Fitting a nanobody to a charged face of a histidine kinase

A protein surface that mixes acids, bases and greasy side chains is awkward to cover. A binder has to bury the nonpolar patches without stranding the charges beside them, which give up water when a partner arrives. The mostly helical site on this histidine kinase from Thermodesulfobacteriota posed that problem for a 112-residue nanobody.

Target sequence: MDLFQLREQFSRDGILMCFNGPFSHSIIEEIGIAIRNHLAAENIARMAVQDVFAVYIEMTQNARNYLTRRDISPAEAGSATIVIARRDEFYSVTSGNVILNDDVEQLRTRIDHIKAQAPDELKKLIRQQLRAEVQPGAMGAGIGLMEMAKRASGRLEYSVRPVDGRHSFFTLTAHI

Starting nanobody: EVQLVESGGGLVQAGGSLRLSCVASGIISRLYGMAWYRQPPGNERDWVATILFGDIDYADSVKGRFTVSRDNAKNTLYLQMNSLEPEDTATYYCWDRFYDIWGQGTLVTVSS

Computed backbone of the complex, before any changes:
């Protein structure tokens, strides 16, 4: 690793924070609080600060929950990456984690459906999910994606890159 | 360990008021995704209200009568219940979305 080149990339891309590793609840929370406090000190709109914070929490929670539920260890690329960047008045929050190839099409379908919804419809869908009996499975991932899409005003992008015969790398970016 | 403990339930006459508390232990005072659910006798658990990153939402059946608030210094989520009706009789549970944990519940009985 060439740290100078990494630093130059951070500067060009406006990267404020990058974390790569296993997510614990405490790491997610402490980094999130630090980011929110930093953004609040920058005199930007309170809604934008809250939106970046909310998206960060939902993305990191989704990555952690998926890796845990599928029992993907850090030794099996079970770590996740989160990047928060600023360009001008806009923020992006980007997460990346490995997913099983068997999960790719369900994930694409879910995200594409959510991206197609207006923010008011997302509010209704979130309420609908909360009314359903709490069940094990992807329920948290569904609410989290809807919350992200709502706060990004539909500017949610994803990609899936094959890694090997069992794994793909999933990337999700929200523009705020 | 992170735990949620509800309190403040009891017997109240129709039209009365109660305030429920959900005290969180551990490091969840900085989490912003919590909800109240209730389970009427013999029925399924039903959503009551949510606070999610500062946005508060209520089920239509309780809107205008129930109010959610937080006291971050005490790590406590509140549910203020006014104008109680017999249909509000249930065990009330709080839920933390970040830790995906539930309290053990507090019983509210509203008599005619």
């Amino acid at each position: 690793m060439d740290l100078f080149q990494l630093r130059e990339q951070f500067s060009r891309d406006g990267i404020l924070m990058c974390f790569n590793g296993p997510f614990s609840h405490s790491i997610i929370e402490e980094i999130g609080i630090a980011i929110r406090n930093h953004l609040a000190a920058e005199n930007i709109a309170r809604m934008a600060v809250q939106d970046v914070f909310a998206v960060y929490i939902e993305m990191t929670q989704n990555a952690r929950n998926y890796l845990t539920r599928r029992d993907i260890s850090p030794a099996e690329a079970g770590s996740a990456t989160i990047v928060i960047a600023r360009r001008d008045e806009f923020y992006s929050v980007t997460s990346g984690n490995v997913i099983l190839n068997d999960d790719v099409e369900q994930l694409r379908t879910r995200i594409d459906h959510i991206k197609a919804q207006a923010p008011d419809e997302l509010k209704k869908l979130i309420r609908q999910q909360l009314r359903a009996e709490v069940q094990p499975g992807a329920m948290g991932a569904g609410i989290g994606l809807m919350e992200m899409a709502k706060r990004a005003s539909g500017r949610l992008e994803y990609s899936v890159r094959p890694v090997d015969g069992r794994h793909s790398f999933f990337t999700l970016t929200a523009h705020i | 360990e992170v735990q949620l403990v509800e309190s403040g339930g009891g017997l109240v006459q129709a039209g009365g008021s109660l305030r429920l508390s959900c005290v969180a232990s551990g490091i969840i005072s900085r989490l912003y995704g919590m909800a109240w659910y209730r389970q009427p006798p013999g029925n399924e658990r039903d959503w009551v209200a949510t606070i999610l990153f500062g946005d508060i939402d209520y089920a239509d059946s309780v809107k205008g009568r129930f109010t959610v608030s937080r006291d971050n210094a005490k790590n406590t989520l509140y549910l203020q219940m006014n104008s109680l009706e017999p249909e509000d009789t249930a065990t009330y549970y709080c839920w933390d979305r970040f830790y995906d944990i539930w309290g053990q519940g507090t019983l509210v009985t509203v008599s005619s």

All structures here were computed, and each reported effect rests on a prediction model's assessment of the interface, not on a measurement. A script chose the swaps and applied them to the best design so far, called the reference. Residues are numbered sequentially along each chain, without an antibody numbering scheme, and belong to the nanobody unless marked as the target's.

Round 1. D57G removed a CDR2 aspartate that lay against target R127 and formed a salt bridge with it. The swap was predicted to destabilize the complex. Glycine only grazed target L130, and nearby D55 lost its salt bridge to target R151. Having no side chain to offer target R127 probably accounted for some of the cost.

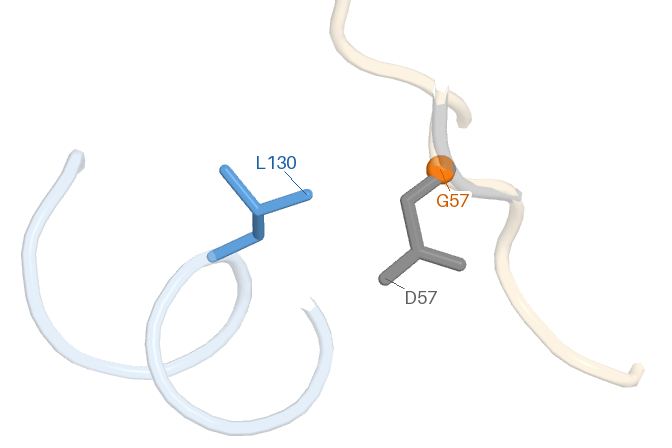
D57G beside target L130, with the old binder laid onto the new pose, the old side chain in gray, the new residue in orange and the target in blue. Throughout, dashed lines are the polar contacts of just the one model drawn; the discussion ignores those that don't recur across predictions.

Round 2. F98L replaced a CDR3 ring that rested on target I57 and Q61 and made a backbone hydrogen bond to the latter. A less stable complex was predicted. Leucine kept hold of target Q61 and added a backbone bond to target H25, but left target I57, while Y32 came off target F53. The lost packing may have mattered in this design.

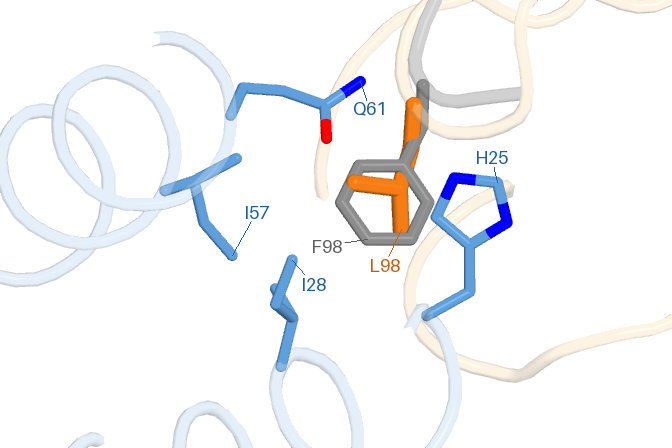
F98L with target H25, I28, I57 and Q61.

Round 3. R97T+Y99Q changed two CDR3 residues. R97 had paired with target E58, hydrogen-bonded to the backbone of target G140 and leaned on target I143, while Y99 lay against target H25. The pair was predicted to destabilize the complex severely. No reliable pose emerged, so new contacts could not be read. Threonine lacks arginine's charge and reach, a plausible cause, but Y99Q may have contributed.

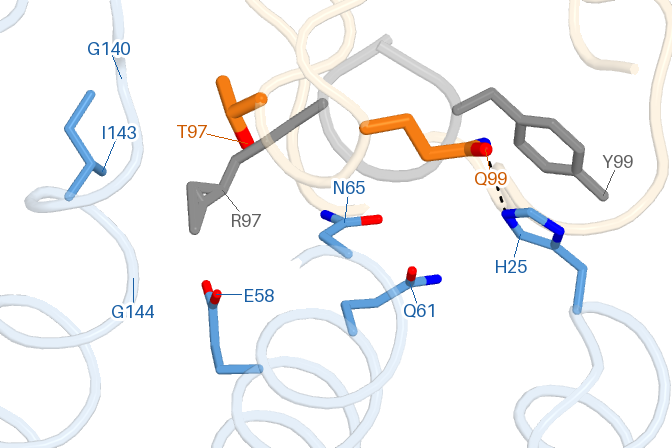
R97T+Y99Q with target H25, E58, Q61, N65, G140, I143 and G144.

Round 4. I28K+D57Y altered a CDR1 isoleucine with no steady contact and the aspartate paired with target R127. Together they were predicted to stabilize the complex, and this design became the reference. K28 formed a salt bridge with target E30 and a backbone hydrogen bond to target E29. Y57 spread across target K123, I126, R127 and L130 and hydrogen-bonded to target K150. Tyrosine suits such a patch, since its ring can cover the nonpolar stems of basic residues while its hydroxyl meets a charged tip. Either swap, or both, could explain the gain.

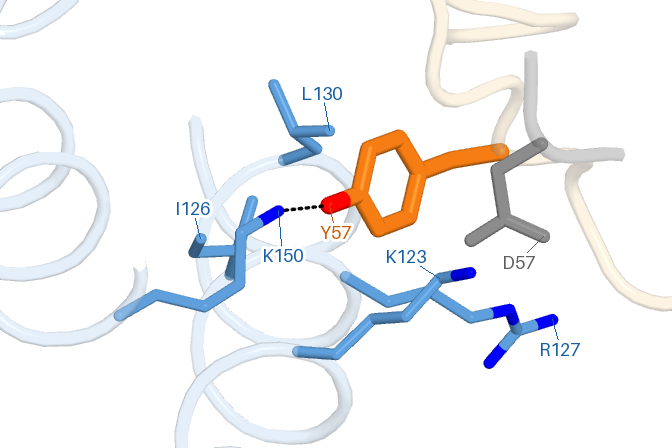
D57Y with target K123, I126, R127, L130 and K150.

Round 5. L52M+F98H exchanged a CDR2 leucine lying on target E147 and the ring that now touched target H25, I28, E29 and Q61. The model predicted destabilization, so neither was kept. M52 settled on target I143 instead, and H98 retained its backbone bonds and hydrogen-bonded to target Q61, but packed only on that residue. Both positions had changed their packing, and this round could not separate them.

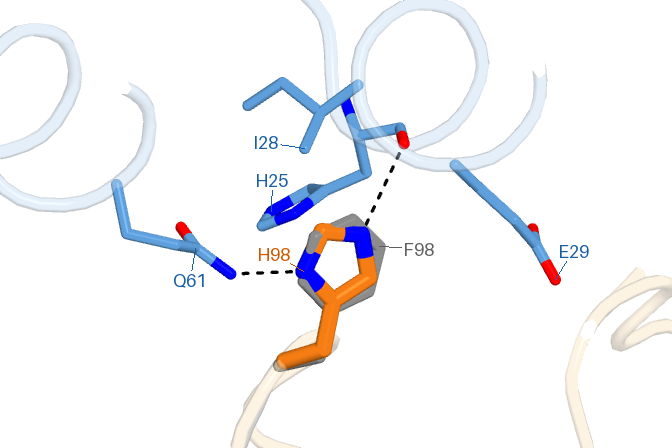
F98H with target H25, I28, E29 and Q61.

Round 6. F53M took out a CDR2 ring nestled among target F53, A54, I57, E58 and E147, with a backbone bond to target R151. Predicted stability was essentially unchanged, and the reference stayed. Methionine lay against target Q50, F53 and R151, while Y32 moved onto target A54 and E58. That rearrangement may have made up for the missing ring.

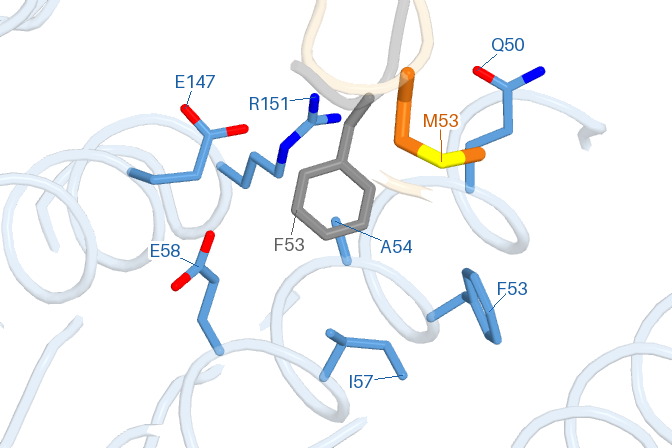
F53M with target Q50, F53, A54, I57, E58, E147 and R151.

Round 7. R30G removed a CDR1 arginine that had no lasting contact with the target. This was predicted to stabilize the complex and was carried into a new reference. Glycine made no steady contact either, but neighboring S29 gained a backbone hydrogen bond to target R36. The added flexibility may have let the loop settle closer, an indirect effect that the contacts suggest without proving.

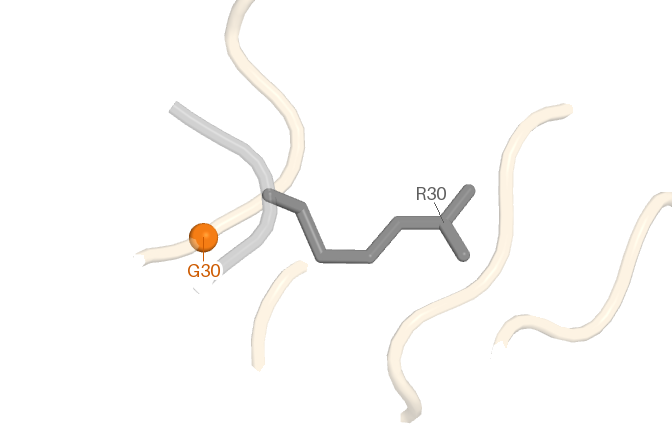
R30G, with no target residue near enough to be drawn.

Round 8. I27T+K28I+Y57F changed an isoleucine that brushed target E29, the lysine paired with target E30, and the tyrosine bonded to target K150. The trio was predicted to destabilize the complex. T27 met target I33, I28 met target E29 and F53, and F57 still covered the tyrosine's patch. However, the salt bridge and the hydroxyl's bond were gone, as were the hydrogen bonds from S29 to target E29. The extra packing apparently could not replace those polar links.

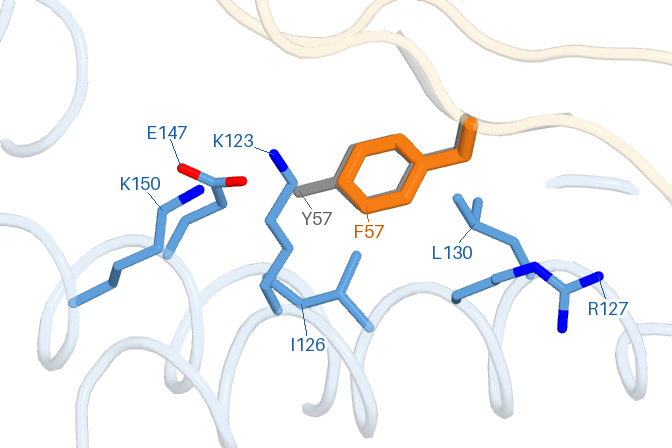
Y57F with target K123, I126, R127, L130, E147 and K150.

Round 9. F53Y+F98H made two rings more polar, one seated around target A54 and I57, the other spanning target H25, I28, E29, I57 and Q61. The prediction showed no appreciable change in stability. Y53 kept its predecessor's contacts and added a hydrogen bond to target E58, whereas H98 only skimmed the surface. Gain and loss may have canceled, and the reference stood.

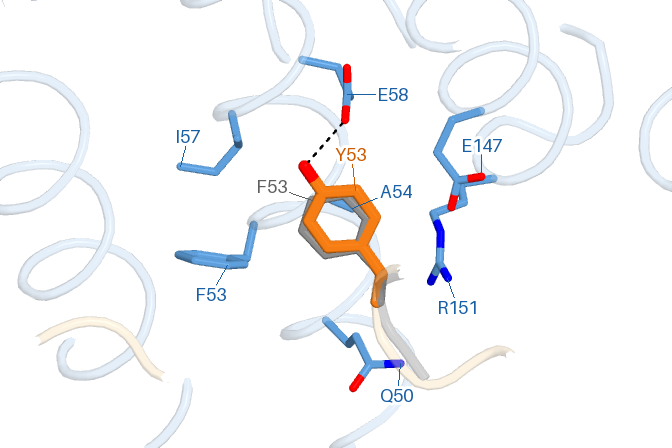
F53Y with target Q50, F53, A54, I57, E58, E147 and R151.

Round 10. F98H came alone, replacing the same broad packing and the backbone bonds to target H25 and Q61. It was predicted to leave the complex about as stable, and was not adopted. Histidine rested on target I57 and Q61 and hydrogen-bonded to target E58, perhaps trading coverage for a polar link. This cast suspicion on L52M in round 5, although the reference had changed since then.

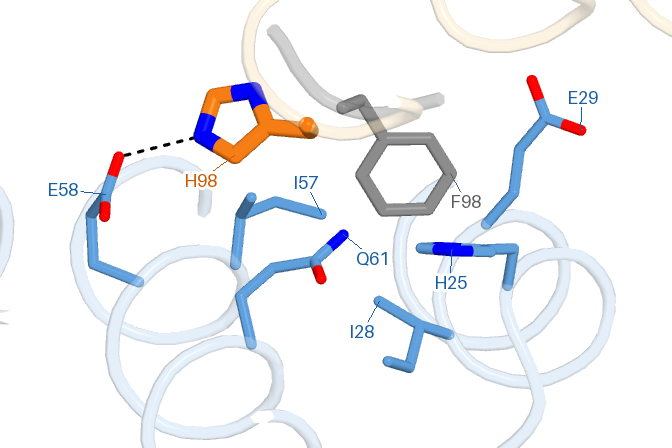
F98H with target H25, I28, E29, I57, E58 and Q61.

Round 11. F98L returned, again displacing the ring that stretched from target H25 to Q61. This time the predicted effect was neutral, leaving the reference in place. Leucine kept both backbone bonds and lay against target I28 and E29. The contrast with round 2 suggested that the ring's value depended on the rest of the nanobody.

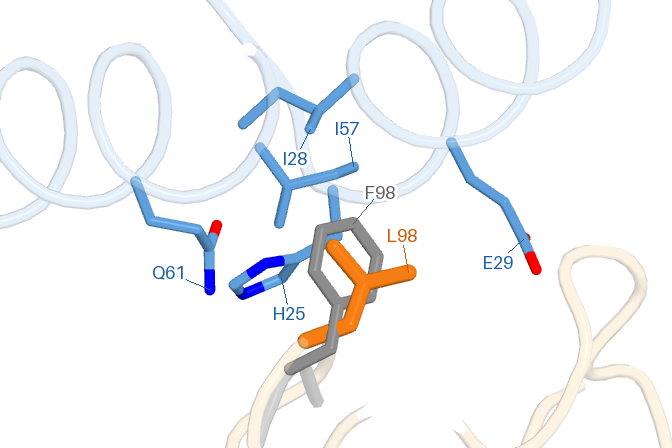
F98L with target H25, I28, E29, I57 and Q61.

Round 12. Y32L+Y58V+Y99L replaced three tyrosines. Y32 had touched target F53 and I57, Y58 had bonded through its backbone to target R127, and Y99 had rested on target H25 while hydrogen-bonding to target E29. Modelled stability held about level, and the swaps were dropped. The smaller residues preserved those contacts except the bond to target E29, so none of these rings seemed essential.

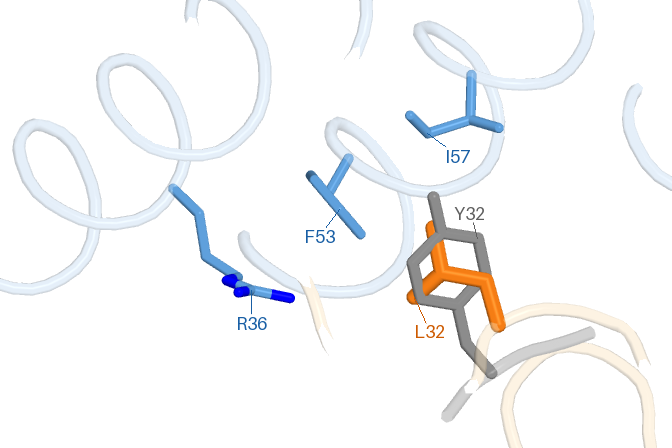
Y32L with target R36, F53 and I57.

Round 13. G54K+D100T changed two peripheral residues, barely in reach of target Q50 and P136 respectively. The pair was predicted neither to stabilize nor to destabilize the complex, and was left behind. K54 only brushed target M47, Q50 and R151, and T100 found no steady partner. D55 switched its salt bridge from target R151 to K123, perhaps an even trade.

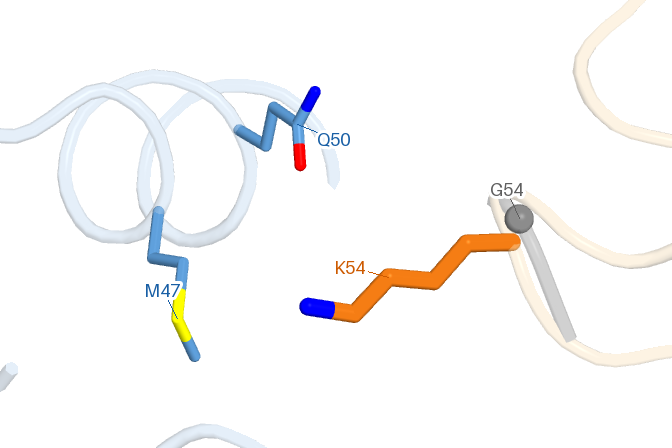
G54K with target M47 and Q50.

Round 14. Y57D+D100S removed the tyrosine that covered target I126, R127 and L130 and bonded to target K150, along with the aspartate near target P136. The complex was predicted to lose stability. D57 recovered its original salt bridge with target R127 but covered nothing else, and S100 had no steady contact. Since position 100 had contributed little, losing the tyrosine was the likelier cause.

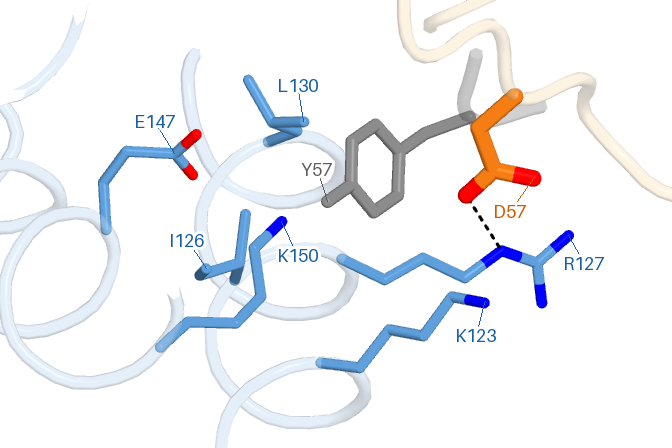
Y57D with target K123, I126, R127, L130, E147 and K150.

Round 15. Y57V+D100E again replaced the broadly packed tyrosine and the marginal aspartate. These swaps were also predicted to destabilize the complex. V57 reached only target R127, E100 found no lasting partner, and Y58 lost its backbone bond to that arginine. A small hydrophobic side chain apparently could not match tyrosine's reach and hydroxyl.

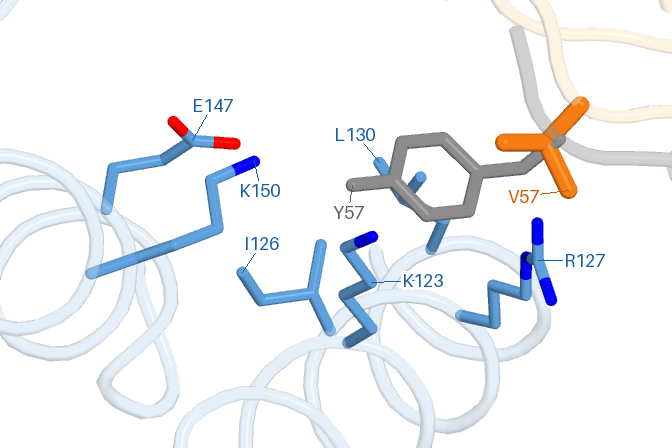
Y57V with target K123, I126, R127, L130, E147 and K150.

Round 16. Y32E+F98H+Y99R replaced the tyrosine on target F53 and I57, the phenylalanine spanning target H25 to Q61, and the tyrosine bonded to target E29. The combination was predicted to stabilize the complex and became the reference. E32 barely reached target R36 and F53, H98 repeated its round 10 contacts, and R99 stayed on target H25 while forming a salt bridge with target E29. F98H alone had been neutral, so the new charge pair was an attractive explanation, though Y32E or cooperation among the swaps could not be excluded.

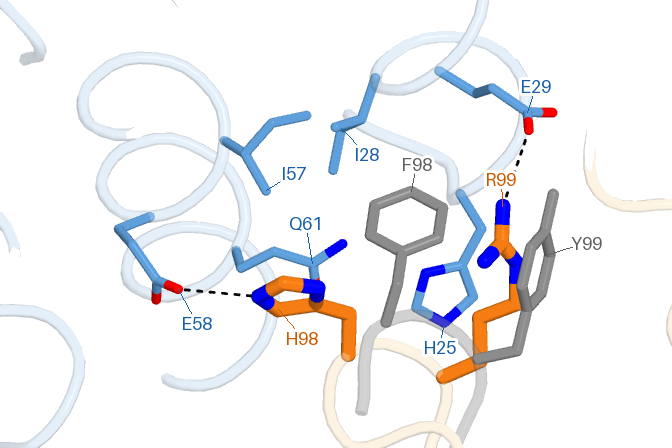
F98H+Y99R with target H25, I28, E29, I57, E58 and Q61.

That last design was the best overall. It carried I28K+R30G+Y32E+D57Y+F98H+Y99R and was predicted to form a far more stable complex than the start, with a confidently modelled interface.

Final nanobody: EVQLVESGGGLVQAGGSLRLSCVASGIKSGLEGMAWYRQPPGNERDWVATILFGDIYYADSVKGRFTVSRDNAKNTLYLQMNSLEPEDTATYYCWDRHRDIWGQGTLVTVSS

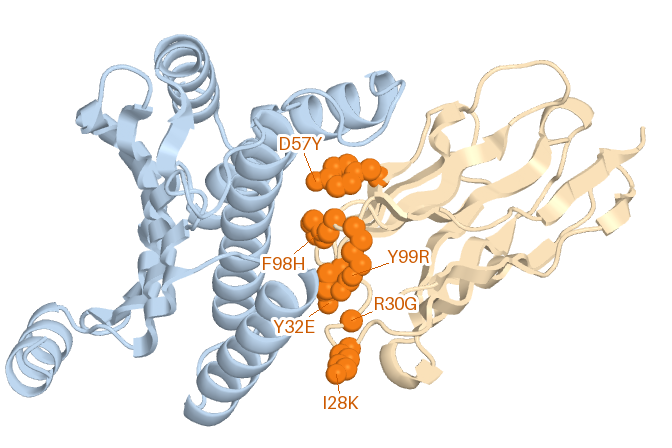
The whole final complex, with the target in pale blue, the nanobody in pale orange and the side chains that differ from the start as orange spheres.

For this target, the predictions favored long, positive side chains facing the acids: K28 at target E30, R97 at target E58 and R99 at target E29. Beside the basic region, they favored tyrosine at 57, covering target I126, R127 and L130 and bonding to target K150. These preferences came largely from combined swaps, so individual credit remained uncertain. Glycine at 30 was the one gain isolated by a single swap.

The modelled interface also rested on W47 and T50 against target L130, L52 against target E147, and the acids D55 and D60 paired with target bases. Position 53 accepted phenylalanine, methionine or, alongside F98H, tyrosine, and in later designs position 98 accepted phenylalanine, leucine or histidine. The predictions argued against small residues at 57, stripping the polar groups from 28 and 57 together, and, more tentatively, methionine at 52. Above all, they disfavored replacing R97 and Y99 together with shorter, neutral side chains.